User: The target is a bacterial STAS domain-containing protein: MENKNFTLNFKTSGTVTIVEFSGYLAAGVTERLVPEVESRLVQGCRNFLFDFRGVTMLESAAVAGILSTTEKIVDERQGYLAFCNLNDVSQRVLEMVGVFLYAGCFDTAEEAIAEMTD
The starting nanobody, numbered sequentially: EVQLVESGGGLVQPGGSLRLSCAASGSFNSIINSAWYRQAPGKGRELVAGITSGGSTHYADSVKGRFTISRDNAKNTLYLQMNSLRPEDTAVYYCAFLDSDVDTGLLKIYWGQGTLVTVSS

Predicted complex (target, then binder):
């Protein structure tokens, strides 16, 4: 029996909205991520960083939600999205589904923020 | 138990065309994405093109307009039509299938062994 606990923590660095993902990302992630990102988009936030430092597992339902959210930020609202601290498996899965054609990918949060605030 | 076998590679002149095939055998749970990657000598493996289970496609900028990815669901075969080939396209081409376990949702990537494409005069 796997334990599918996860956390999402939203914080700000300058104009960048940082979403810290942690734990086992399954369908429940999407149910929190989508409305919380939409709320910030409605408030005018346009620069998002998804930090995967704490992520241990990524299920297909979470991938679908992440892709949908990426399209909403980048295509629909003309914002910018980057990812950082991806483990090898997560990076390859997101790459295969085309996320990085929409979004940036950086090794660390500091790298990403520097590029996003330049 | 899942095997991917690429074919269709070879030597071709600049401006020429090749069609790569990737035949999949074995039992898949739920394929959510399929893709072609390539690896040039001394370089990292890079995404060339991908296609979702719903048929949406995406391409690296370096191949957009020249390469076309497609899939035959009945044959469980992935294709890459490569037109207007350039020496920079020389690489080993790999297919990959992203499979999702229907019960757990866990993801697994299956890779082929690769097929060599050489573009040279």
């Amino acid at each position: 029996m796997e334990n599918k606990n996860f956390t999402l923590n939203f914080k700000t660095s300058g104009t960048v909205t940082i979403v810290e993902f942690s734990g086992y990302l399954a369908a429940g992630v999407t149910e929190r991520l989508v409305p919380e990102v939409e709320s910030r988009l409605v408030q005018g936030c346009r620069n998002f960083l998804f930090d995967f430092r704490g992520v241990t597992m990524l299920e297909s339902a979470a991938v679908a939600g992440i892709l949908s959210t990426t399209e909403k930020i980048v295509d629909e609202r003309q914002g910018y999205l980057a990812f950082c601290n991806l483990n090898d498996v997560s990076q390859r899965v997101l790459e295969m589904v085309g996320v990085f054609l929409y979004a940036g990918c950086f090794d660390t949060a500091e790298e990403a923020i520097a590029e996003m605030t330049d | 138990e899942v095997q991917l076998v690429e074919s269709g590679g070879g030597l071709v002149q600049p401006g020429g065309s090749l069609r790569l095939s990737c035949a999949a055998s074995g039992s898949f749970n739920s394929i959510i994405n399929s893709a072609w990657y390539r690896q040039a000598p001394g370089k990292g493996r890079e995404l060339v093109a991908g296609i979702t289970s719903g048929g949406s496609t995406h391409y690296a900028d370096s191949v957009k307009g020249r390469f076309t990815i497609s899939r035959d669901n009945a044959k469980n075969t992935l294709y890459l039509q490569m037109n207007s080939l350039r020496p920079e396209d020389t690489a080993v081409y790999y297919c990959a299938f992203l499979d999702s376990d229907v019960d757990t949702g866990l993801l697994k990537i299956y890779w082929g062994q690769g097929t060599l494409v050489t573009v040279s005069s």
All structures and outcomes here are computed, not measured.

The first round makes A96→Y and L106→H in CDR3, where A96 touches target M96 and L106 target M57. How does the variant compare with the starting baseline?

Advisor: Far behind in predicted binding, with no reliable pose. Tyrosine may crowd the target's methionine, though the histidine could also contribute.

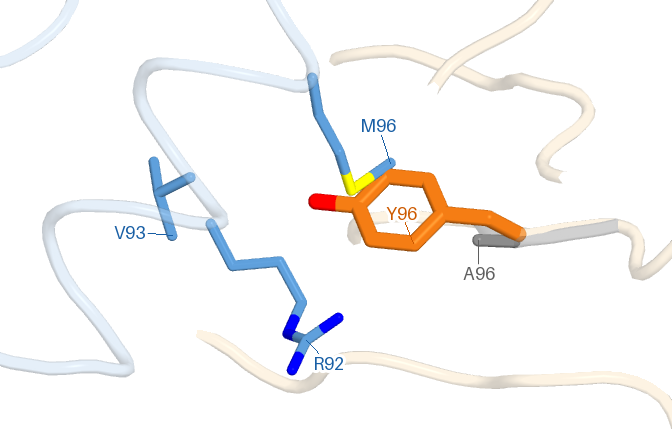
A96→Y overlaid on the baseline pose near target R92, V93 and M96, with the old side chain gray, the new orange and target residues blue. Throughout, dashed lines are the polar contacts of just the one model drawn; the text goes by what most predictions agree on, which may be fewer bonds.

User: Do A35→Y in CDR1 and L98→M in CDR3 raise, lower or preserve binding? Both original residues contact target M96, and L98 also meets target V93.

Advisor: They lower predicted binding sharply, leaving the pose uncertain. Again, a large ring may not fit beside that methionine.

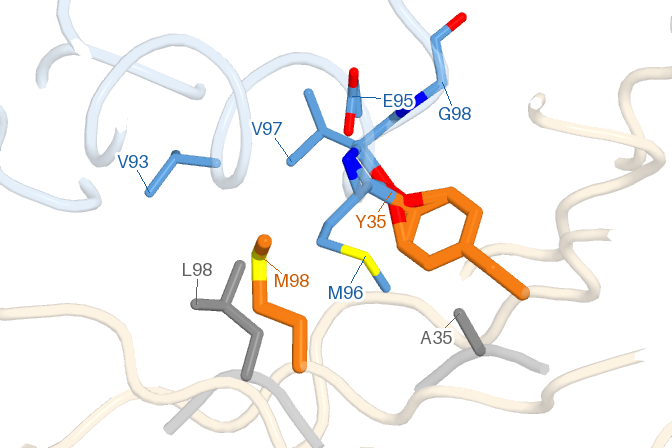
L98→M and A35→Y with target V93 and E95 through G98.

User: Would H58→F and F97→P be a step backward? In CDR2, H58 hydrogen-bonds to the target's M96 backbone and touches its V97, G98 and L101. In CDR3, F97 grazes target M96.

Advisor: More like standing still, by prediction, so the baseline stays. F58 packs against all those residues without the hydrogen bond, P97 remains marginal, and binder A96 loses target M96. Packing may offset the missing bond.

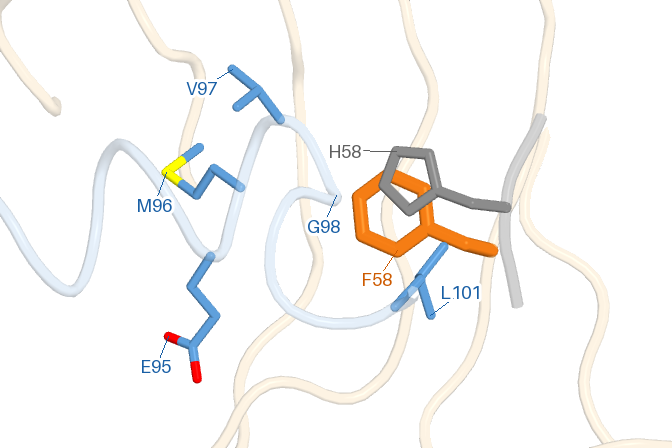
H58→F with target E95 through G98 and L101.

User: How do I31→V and S34→T stack up? Neither CDR1 residue has a steady target contact.

Advisor: Roughly level in the predictions, and neither is kept. T34 only brushes target M96, so these conservative mutations probably change little at the interface.

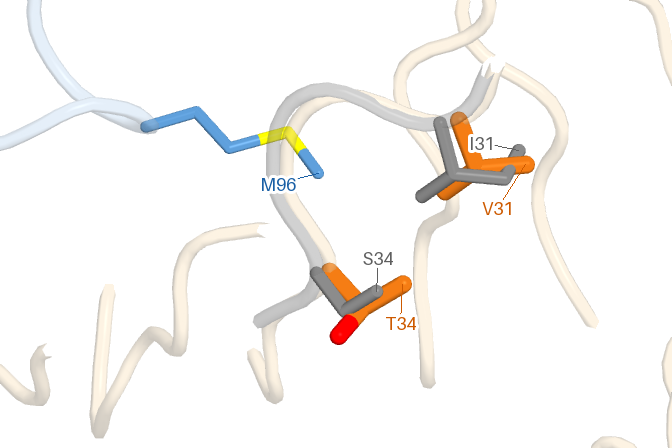
S34→T and I31→V with target M96.

User: What do A35→G and G105→Y do to binding? A35 rests against target M96, while G105 in CDR3 hydrogen-bonds to target S60, backbone to backbone.

Advisor: They lower it greatly in the model. Y105 keeps that bond and meets target E59, but G35 hardly reaches target M96. In the framework, Y37 shifts its hydrogen bond from target E95 to the M96 backbone, and W111 leaves target R92. Removing alanine's methyl may loosen the fit, though either mutation could be responsible.

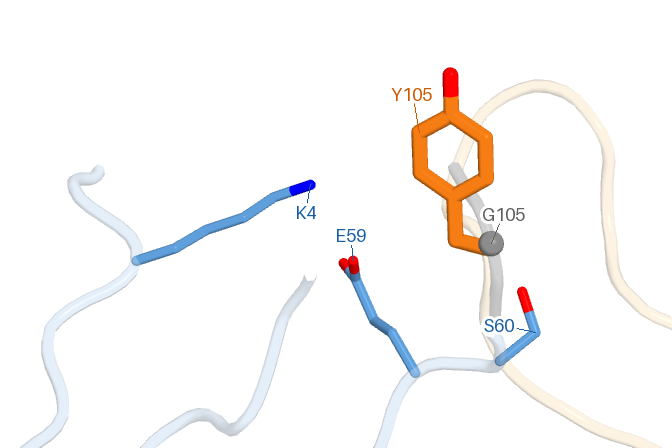
G105→Y with target K4, E59 and S60.

User: Would A35→L with G105→Y, replacing the same contacts to target M96 and S60, be a setback?

Advisor: Yes, predicted binding falls steeply, and no dependable pose emerges. Leucine may overfill alanine's space, but the tyrosine is common to both losses.

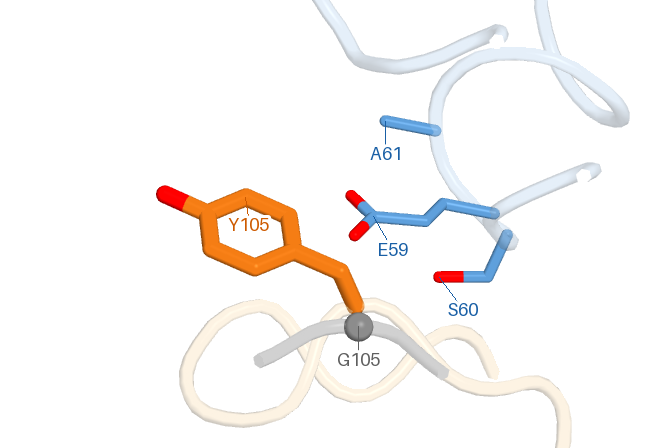
G105→Y with target E59, S60 and A61.

User: How do N29→S and H58→Q compare with the baseline? N29 in CDR1 has no steady contact; H58 bonds to the target's M96 backbone and packs nearby.

Advisor: Ahead in predicted binding, and both enter the baseline. S29 stays uninvolved, while Q58 hydrogen-bonds to the backbone of target E95 and M96. Binder R45 gains a hydrogen bond to target R92, and binder L107 bonds to the target's L58 backbone and touches its V63. Glutamine's flexible amide plausibly suits the exposed backbone, though it is not tested alone.

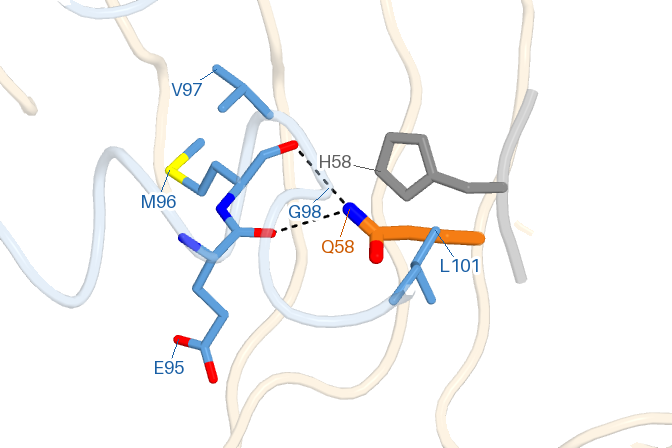
H58→Q with target E95 through G98 and L101.

User: Do T52→S and S100→V raise, lower or preserve binding? T52 in CDR2 lacks steady contact, and S100 in CDR3 hydrogen-bonds to target S60.

Advisor: They raise predicted binding, and both carry forward. S52 makes no steady contact, V100 packs against target S60, and binder G105 gains further hydrogen bonding to that serine. Binder A35, L106 and L107 lose their links to target M96, M57 and L58, respectively. Valine may help reseat the loop, but the pair shares the credit.

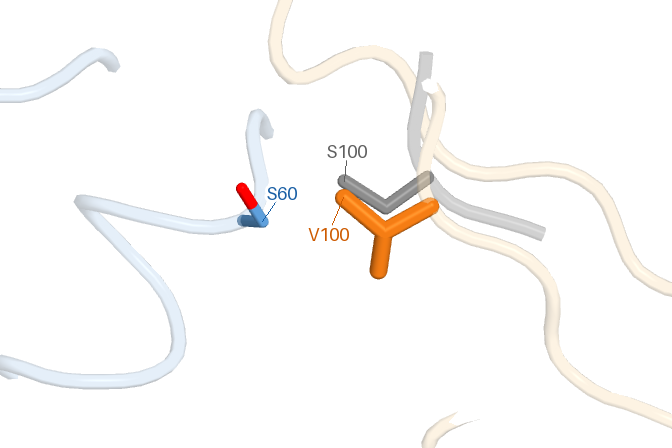
S100→V with target S60.

User: Would Q58→W and G105→Y be a step backward? Q58 bonds to the target's E95 and M96 backbone and touches its L101; G105 bonds to target S60.

Advisor: Yes, a large predicted one. W58 trades its hydrogen bonds for packing along target M96 through G98, and Y105 meets target E59 but retains only the backbone-to-backbone bond with S60. Binder L106 and L107 pick up target Y24 and V63. The added packing apparently cannot replace the polar contacts.

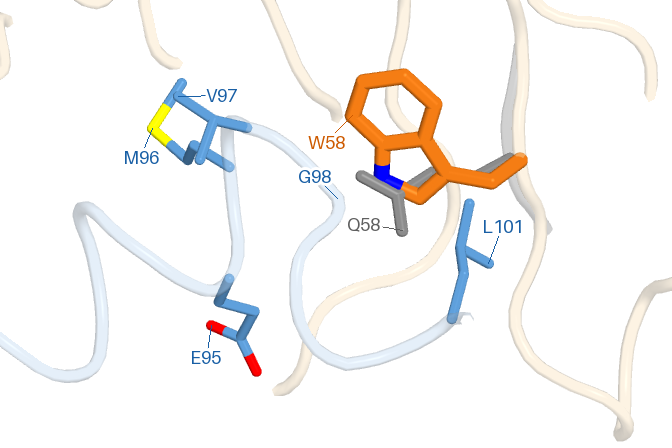
Q58→W with target E95 through G98 and L101.

User: Where do S34→I and F97→W land? Both original residues just skim target M96.

Advisor: Behind the baseline, as modelled. I34 still skims it, and W97 has no steady contact. The contacts don't explain this; added bulk might disturb the nanobody's own packing.

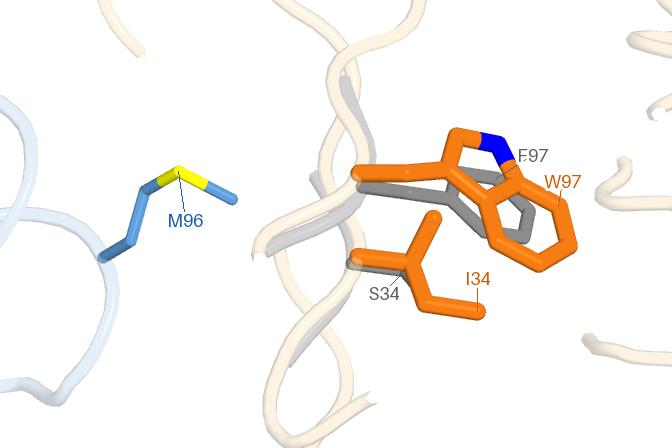
S34→I and F97→W with target M96.

User: Which way do F97→L and G105→A move binding? F97 grazes target M96, and G105 bonds to target S60.

Advisor: Down, by prediction. L97 stays peripheral, and binder L107 reaches target V63. A105 touches target E59 but keeps only the backbone-to-backbone bond with S60. The loop may need glycine's conformational freedom.

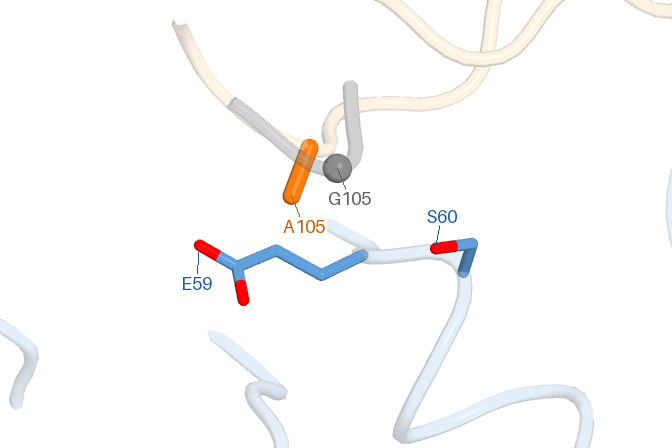
G105→A with target E59 and S60.

User: Would G105→M and L106→R set the binder back? G105 bonds to target S60, and L106 leans on target E59.

Advisor: Yes, severely in the predictions, with the pose unresolved. Arginine could in principle pair with the glutamate, but losing glycine or leucine may unsettle the loop.

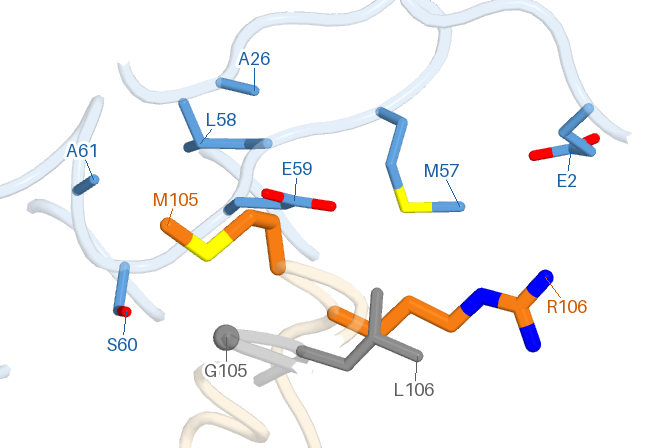
G105→M and L106→R overlaid on the baseline pose near target E2, A26 and M57 through A61.

User: How do V100→S and I109→K measure up? V100 touches target S60, and I109 in CDR3 lies against target R92, V93 and M96.

Advisor: Far behind in computed binding, without a trustworthy pose. Earlier baselines tolerate S100, so lysine is the likelier cause, putting positive charge on a hydrophobic patch beside an arginine.

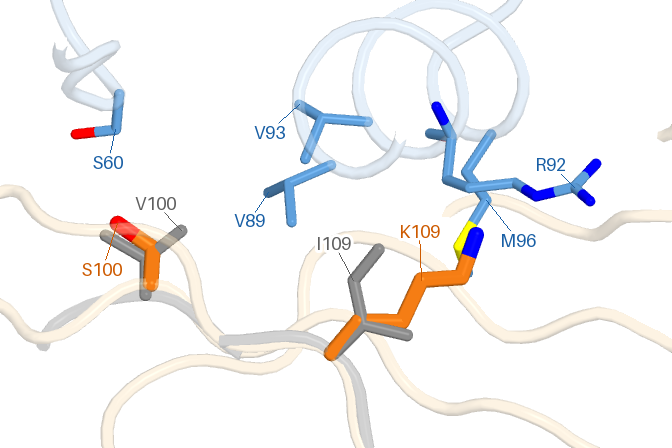
I109→K and V100→S overlaid on the baseline pose near target S60, V89, R92, V93 and M96.

User: Do I31→V and, in CDR3, V102→T raise, lower or preserve binding? Neither position steadily contacts the target.

Advisor: They preserve predicted binding, and the baseline stands. Both new side chains also stay off the interface, which probably explains it.

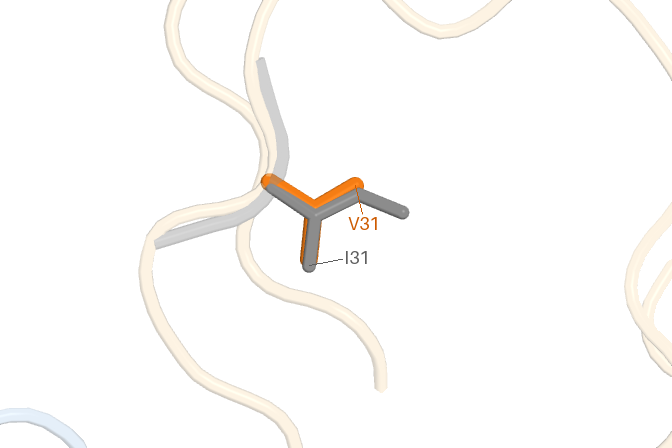
I31→V, with no target residue close enough to draw.

User: Would T104→W and L107→M in CDR3 lose ground? T104 brushes target E59, and L107 sits against target E59, S60 and V93.

Advisor: Yes, predicted binding worsens. W104 only grazes target K4 and E59, while M107 adds target L58 and V63. Despite its wider reach, flexible methionine may fit less snugly than leucine, or the tryptophan may hamper the loop.

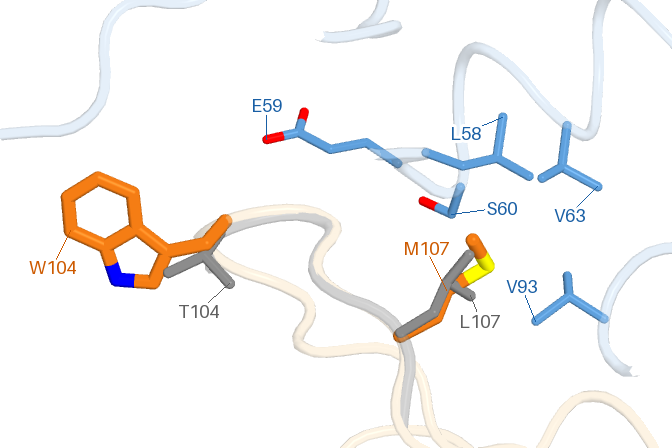
L107→M and T104→W with target L58, E59, S60, V63 and V93.

User: How do Q58→M and L107→W fare? Q58 bonds to the target's E95 and M96 backbone, and L107 contacts target E59, S60 and V93.

Advisor: Far behind, the predictions say. M58 touches target M96, G98 and L101 without hydrogen bonding. W107 bonds to the target's L58 backbone and reaches its V63, and binder L106 regains target M57. However, binder L98 and I109 lose target V93, and binder N33 loses target V97. Tryptophan may wedge its neighbors away, compounding the loss of the amide.

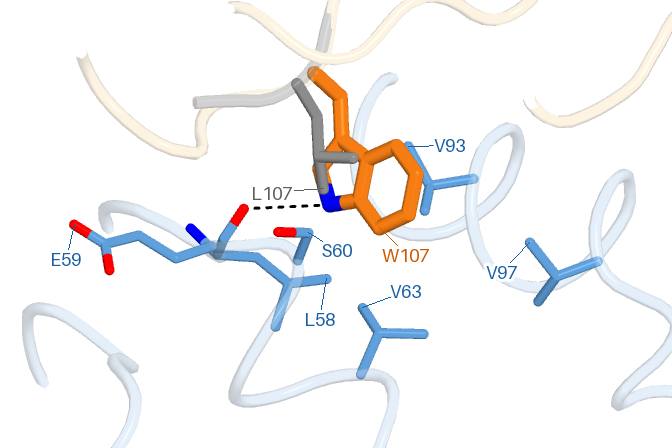
L107→W with target L58, E59, S60, V63, V93 and V97.

User: Which design is best overall, and what does this target want?

Advisor: The best carries N29→S, T52→S, H58→Q and S100→V, with a confidently modelled interface and far better predicted binding than the start: EVQLVESGGGLVQPGGSLRLSCAASGSFSSIINSAWYRQAPGKGRELVAGISSGGSTQYADSVKGRFTISRDNAKNTLYLQMNSLRPEDTAVYYCAFLDVDVDTGLLKIYWGQGTLVTVSS

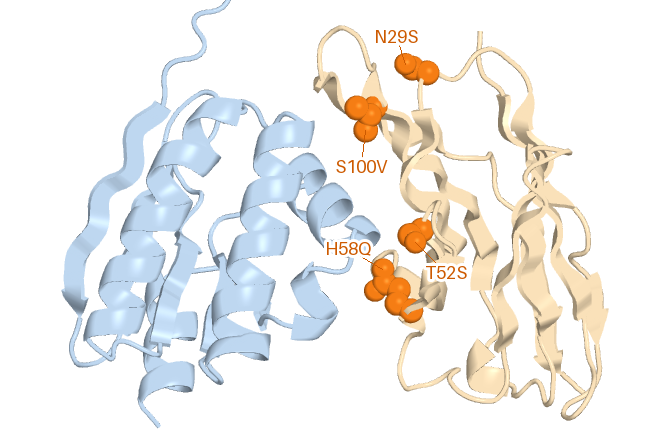
The final complex, target pale blue and binder pale orange, with side chains that differ from the start as orange spheres.

The predictions favor surrounding the target's helical R92, V93 and M96 patch with compact hydrophobic side chains: binder A96, L98, L107 and I109. Polar partners line its edge, with binder Q58 and N33 bonding to the target backbone, Y37 to target E95, and R45 to target R92. At target E59 and S60, they favor binder V100, G105 and L106.

They disfavor resizing binder A35, adding bulk at 96 or 107, placing positive charge at 109, and replacing G105, whose every substitution appears in a losing variant. Since mutations come in pairs, these individual preferences remain inferences.